Q: A phenylalanine in one of the target's loops sits among several side chains of a nanobody binder. What does the site around it ask for? The target is a DUF7660 domain-containing protein from Bacteroidaceae.

Target sequence: MTMDCISKRIEEISSKKAFLAFLDELNSSFLKNSEEWENRTIDEFLNAMQSWIEDYSSSEFNDIDWGKVDYSLLARILYMGKIYE

Starting nanobody: QVQLQESGGGLVQPGGSLRLSCAASGTSLSDLALGWYRQAPGKERELVASIGMFGKTKYAESVEGRFTISRDNVKNTLYLQMNSLKPEDTAMYYCRDLFRNSWGQGTQVTVSS

A: That residue is target F61, and binder A33, Y37, L47, S50 and L98 surround it. Every structure and effect on binding here is a computational judgement of the interface, not a measurement. Numbering runs sequentially along each chain, without an antibody scheme.

Q: The first trial is S28->D + L34->T in the binder's CDR1 loop. S28 grazes target K8, and L34 grazes target F61. Does the pair strengthen or weaken the complex?

A: It is predicted to weaken it, so the starting design stays. The variant has no reliable pose, and neither mutation can be singled out.

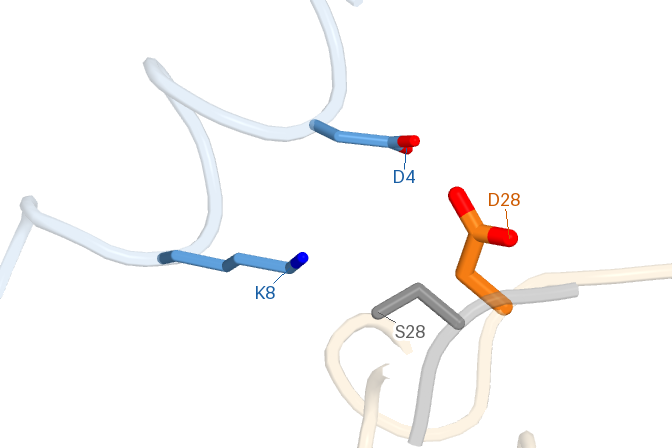
Binder S28->D near target D4 and K8, with the old side chain gray, the new one orange and target residues blue. Here and below, any dashes link polar atoms that lie close in one sampled model; only those that persist from model to model count as bonds in the text.

Q: In CDR3, binder R100 forms a salt bridge with target E85. What does R100->K do to affinity?

A: Nothing meaningful; predicted affinity holds steady. Lysine makes the same bridge, so either positive side chain seems to serve. The mutation is not kept.

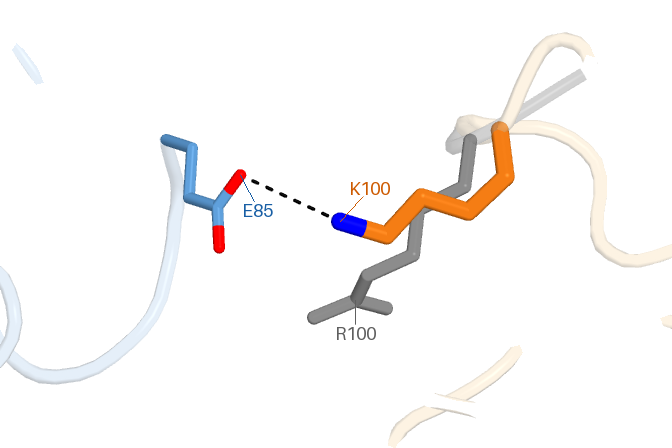
Binder R100->K beside target E85.

Q: Binder S30, in CDR1, has a hydrogen bond to target S7 and a backbone hydrogen bond to target R76. How would you characterise S30->T?

A: Neutral: modelled binding is unaltered, and S30 stays. Threonine also carries a hydroxyl and keeps both bonds, which probably explains the tie. Binder R100 loses its bridge to target E85 at no evident cost.

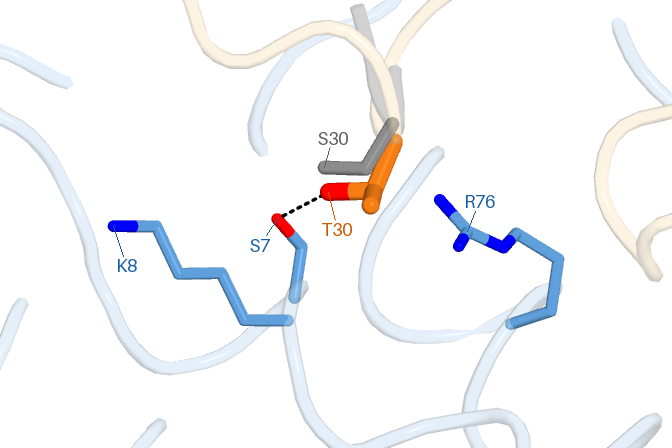
Binder S30->T with target S7, K8 and R76.

Q: In CDR2, binder F54 lies against target E11, I64, S72 and R76, with a backbone hydrogen bond to D63. Binder K58 bonds to the backbone of target N62. Is binding lost with F54->N + K58->W?

A: Yes, predicted binding declines, and the pair is dropped. No dependable pose emerges. Losing the ring's packing may matter, but so may the bulky tryptophan.

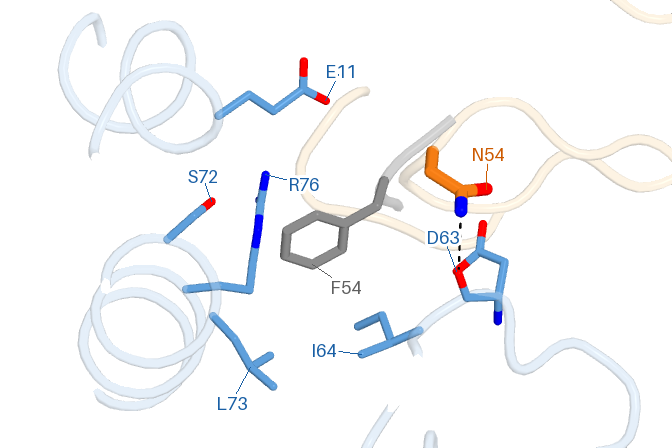
Binder F54->N among target E11, D63, I64 and R76.

Q: Also in CDR2, binder G52 skims target Y56, F61 and D63, while binder G55 makes a backbone hydrogen bond to D63. Does G52->Y + G55->A strengthen or weaken the complex?

A: It weakens the modelled complex, leaving the binder's placement uncertain. Both glycines stay. Glycine permits tight turns and close approach, so either added side chain could distort or crowd this loop.

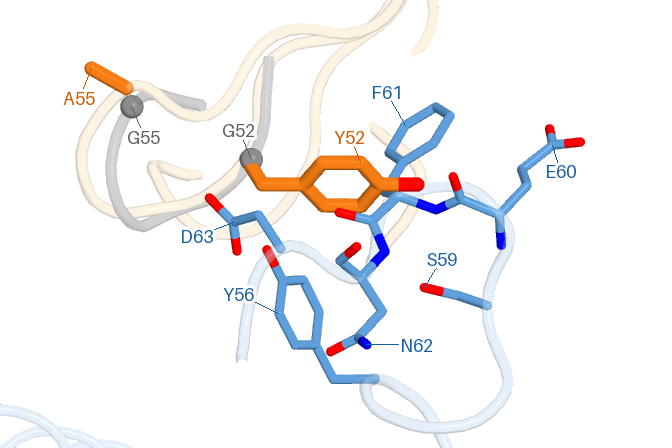
Binder G52->Y + G55->A laid onto the earlier pose, near target Y56, F61 and D63.

Q: Binder K56, in CDR2, rests against target D63 and makes a backbone hydrogen bond to it. What does K56->H do to affinity?

A: Computed affinity holds steady, and K56 stays. Histidine keeps both contacts, suggesting that a full positive charge is unnecessary here. Elsewhere, binder A33 leaves target Y56, and binder R100 loses its salt bridge.

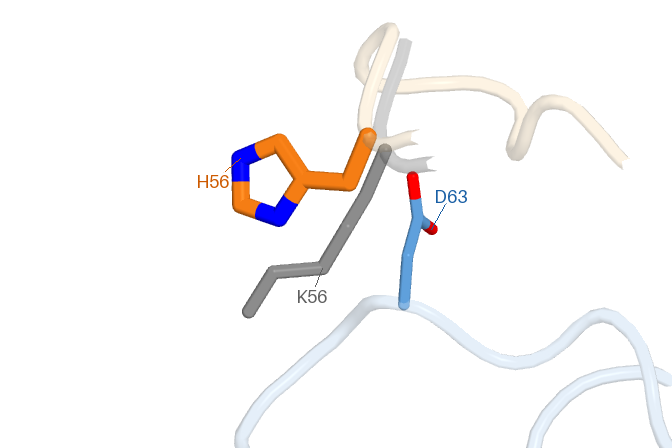
Binder K56->H beside target D63.

Q: Binder A33, in CDR1, nestles against target Y56 and F61. Characterise the effect of A33->Y.

A: Unfavourable: predicted binding suffers, so alanine stays. The variant cannot be placed with confidence. Tyrosine is plausibly too large for the space beside those two rings.

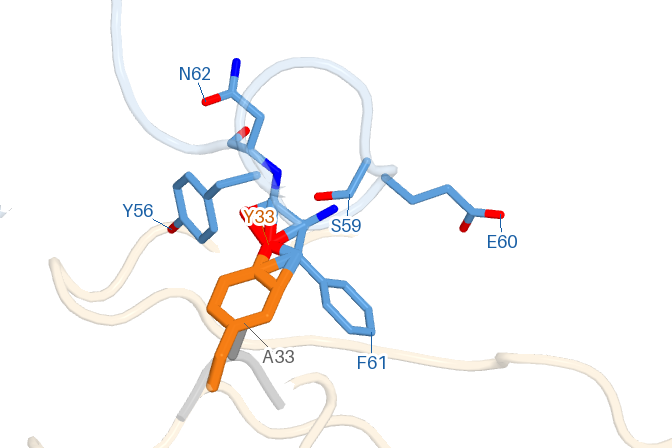
Binder A33->Y near target Y56, E60 and F61.

Q: Binder M53, in CDR2, contacts target W52, Y56, R76 and M80, with a backbone hydrogen bond to Y56. Is binding lost with M53->T?

A: Yes, binding is expected to decline, and the mutation is discarded. There is no trustworthy pose to inspect, but threonine is probably too short and polar for this largely hydrophobic patch.

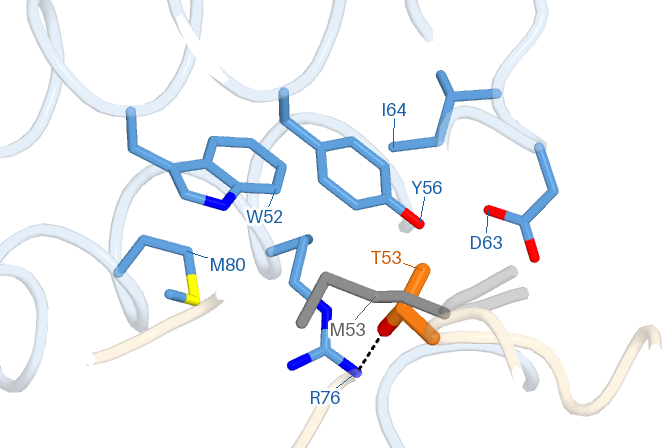
Binder M53->T among target W52, Y56, R76 and M80.

Q: Binder S50, in CDR2, touches target F61. Does S50->F strengthen or weaken the complex?

A: Neither, by prediction, so S50 stays. The new ring still meets F61, and binder D31 gains contact with target Y79. However, binder K58 and L98 lose their respective contacts with target N62 and S59, so the changes may cancel.

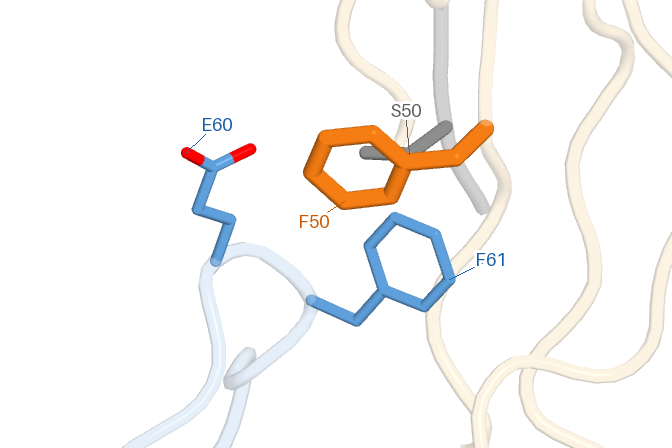
Binder S50->F beside target E60 and F61.

Q: Back at binder A33, against target Y56 and F61, what does A33->V do to affinity?

A: Predicted affinity is about the same, and valine is not adopted. It touches both rings, though binder L98 loses target S59 and binder F99 loses target W52 and Y84. The space apparently admits a little more bulk without rewarding it.

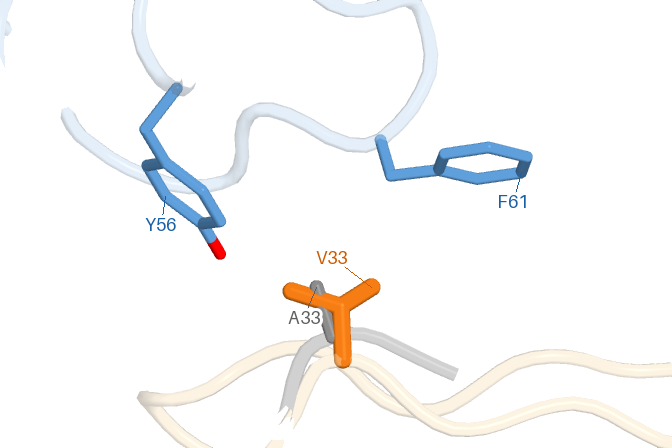
Binder A33->V with target Y56 and F61.

Q: Binder S30 bonds to target S7 and R76, and binder F99, in CDR3, lies against target W52, Y56 and Y84. How would you characterise S30->R + F99->L?

A: Favourable: predicted binding improves, making this the best design so far. R30 lies along target S7 and K8 and keeps the backbone bond to R76. L99 meets target D55, F61 and Y84. Binder D31 gains target Y79, while binder A33 loses target Y56 and binder Y37 and L47 leave target F61. Arginine's reach or leucine's fit could be responsible; this trial cannot separate them.

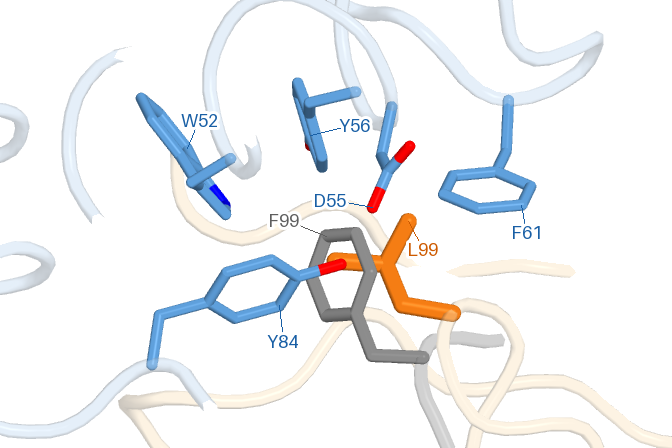
Binder F99->L among target W52, D55, Y56, F61 and Y84.

Q: In that design, binder F54 touches target I64 and R76, with its backbone bond to D63. Is binding lost with F54->K?

A: No, a gain is predicted, and the mutation is carried forward. K54 keeps the backbone bond, lies against target D63 and I64, and forms a salt bridge with target E11. Lysine likely suits this acidic spot because its carbon chain can pack while its tip supplies positive charge.

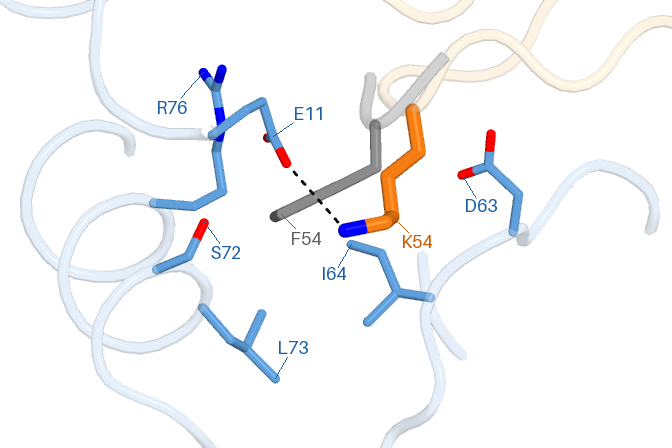
Binder F54->K with target E11, D63, I64 and R76.

Q: In CDR1, binder S28 now brushes target S7. Binder D31 hydrogen-bonds to target S7, forms a salt bridge with R76 and touches Y79 and I83. Does S28->L + D31->F strengthen or weaken the complex?

A: It greatly weakens the predicted complex, and both mutations are dropped. No convincing pose remains. Phenylalanine cannot replace aspartate's polar bonds, which is a likely cause, although leucine may contribute.

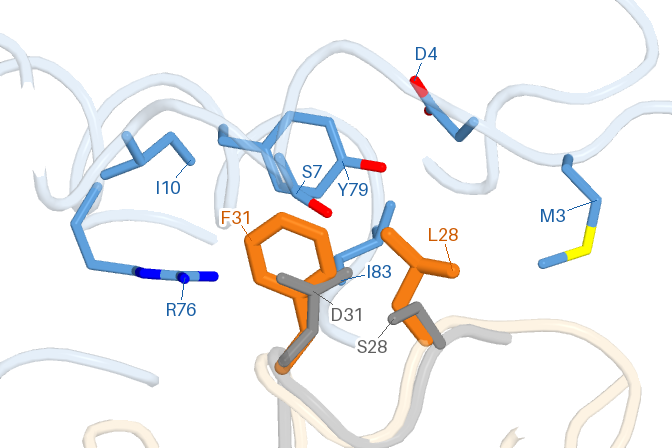
Binder S28->L + D31->F laid onto the earlier pose, near target M3, S7, R76 and Y79.

Q: Binder D31 has those same partners, and binder R100 now only skims target I83, Y84 and E85. What does D31->F + R100->K do to affinity?

A: It lowers predicted affinity sharply, again without a reliable pose, and the pair is discarded. R100->K alone is neutral in the starting design, and both steep declines share D31->F. That points to the loss of aspartate, though D31->F is not tested alone.

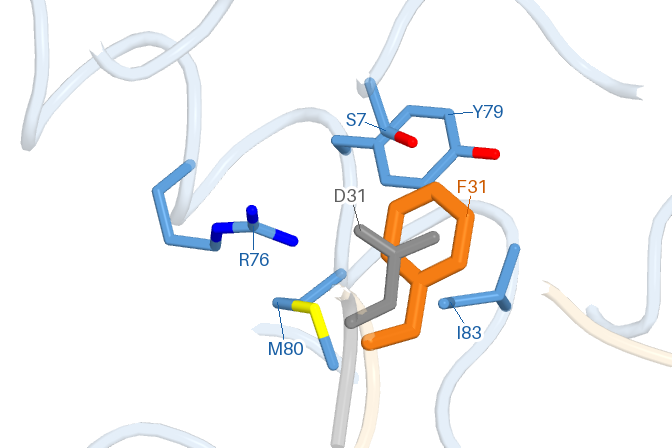
Binder D31->F laid onto the earlier pose, near target S7, R76, Y79 and I83.

Q: Binder M53 sits against target W52, Y56, R76 and M80, and binder K54 bridges to target E11. Characterise the effect of M53->I + K54->L.

A: Favourable: computed binding improves, and both join the best design so far. I53 packs against target W52 and Y56, with backbone bonds to Y56 and now D63. L54 touches target E11, D63 and I64 and keeps its own backbone bond to D63. The salt bridge is gone, so nonpolar packing and the added bond may compensate, but neither mutation can take the credit alone.

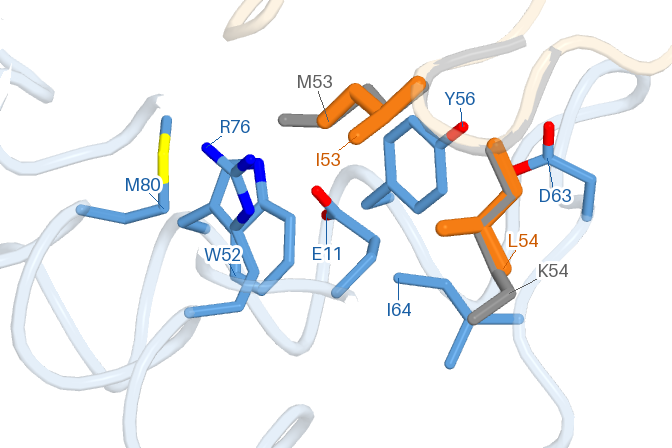
Binder M53->I + K54->L among target E11, W52, Y56, D63 and I64.

Q: Binder R30 lies along target S7 and K8. Is binding lost with R30->F?

A: Yes, modelled binding declines, so R30 stays. F30 makes only glancing contact with target R76, although binder framework residue N73 picks up target K8. A rigid ring seems unable to follow the surface as flexible arginine does.

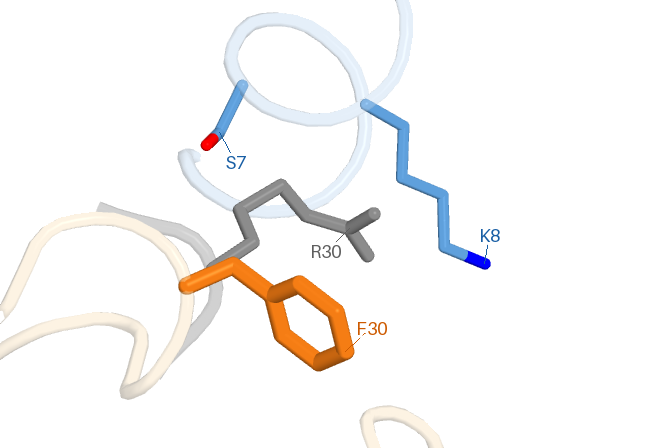
Binder R30->F near target S7 and K8.

Q: Binder S28 now grazes target M3, while binder L54 contacts target E11, D63 and I64. Does S28->L + L54->N strengthen or weaken the complex?

A: It is predicted to weaken it, and neither is kept. L28 settles against target M3, while binder framework residue N76 loses that contact. N54 adds a hydrogen bond to the backbone of target D63 but no longer reaches E11 or I64. The lost packing may outweigh the new bond, though the paired mutation leaves this uncertain.

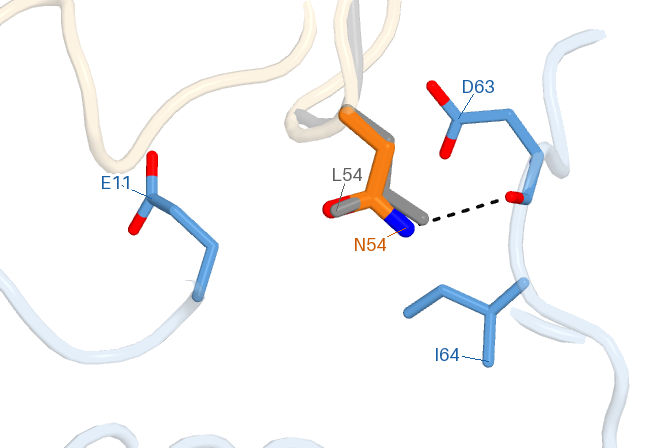
Binder L54->N with target E11, D63 and I64.

Q: R30->S returns the binder residue lying along target S7 and K8 to its starting serine. What does that do to affinity?

A: It lowers predicted affinity, so R30 stays. Serine only brushes target S7, K8 and R76. This reversal isolates a benefit from arginine, probably its longer reach, while leaving the contribution of F99->L open.

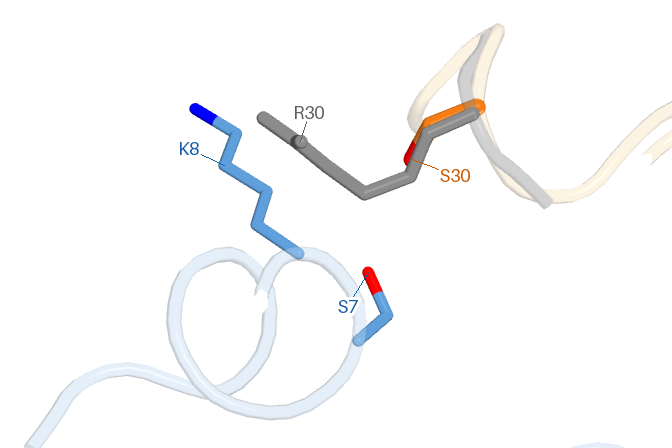
Binder R30->S near target S7 and K8.

Q: Which design comes out best overall?

A: The one carrying S30->R + M53->I + F54->L + F99->L. Its predicted binding is far better than the starting design's, though confidence in the modelled interface is moderate and real binding is unknown.

Final sequence: QVQLQESGGGLVQPGGSLRLSCAASGTSLRDLALGWYRQAPGKERELVASIGILGKTKYAESVEGRFTISRDNVKNTLYLQMNSLKPEDTAMYYCRDLLRNSWGQGTQVTVSS

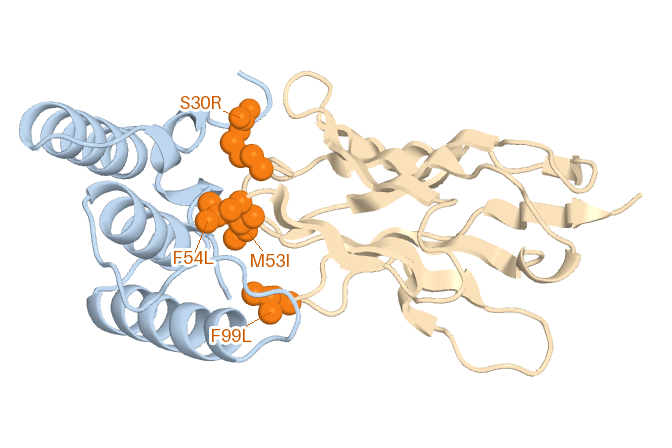
The whole final complex, with the target pale blue, the binder pale orange and side chains that differ from the start as orange spheres.

Q: What does this target want from a binder?

A: In CDR1, the predictions favor a long, flexible arginine at 30 along target S7 and K8, aspartate at 31 paired with target S7 and R76, and a small residue at 33 beside target F61.

In CDR2, they favor backbone hydrogen bonds from binder positions 53 to 56 onto target D63, with the glycines at 52 and 55 retained. Binder position 53 suits a hydrophobic side chain against target W52 and Y56. Binder position 54 suits one that reaches target E11 and I64, either lysine or, alongside I53, leucine. In CDR3, the best design covers target F61 with leucines at 98 and 99, and the salt bridge from binder R100 appears dispensable.

The predictions argue most strongly against replacing binder D31 with phenylalanine. They also disfavor phenylalanine or serine at binder position 30, tyrosine at 33, threonine at 53 and, less certainly, asparagine at 54.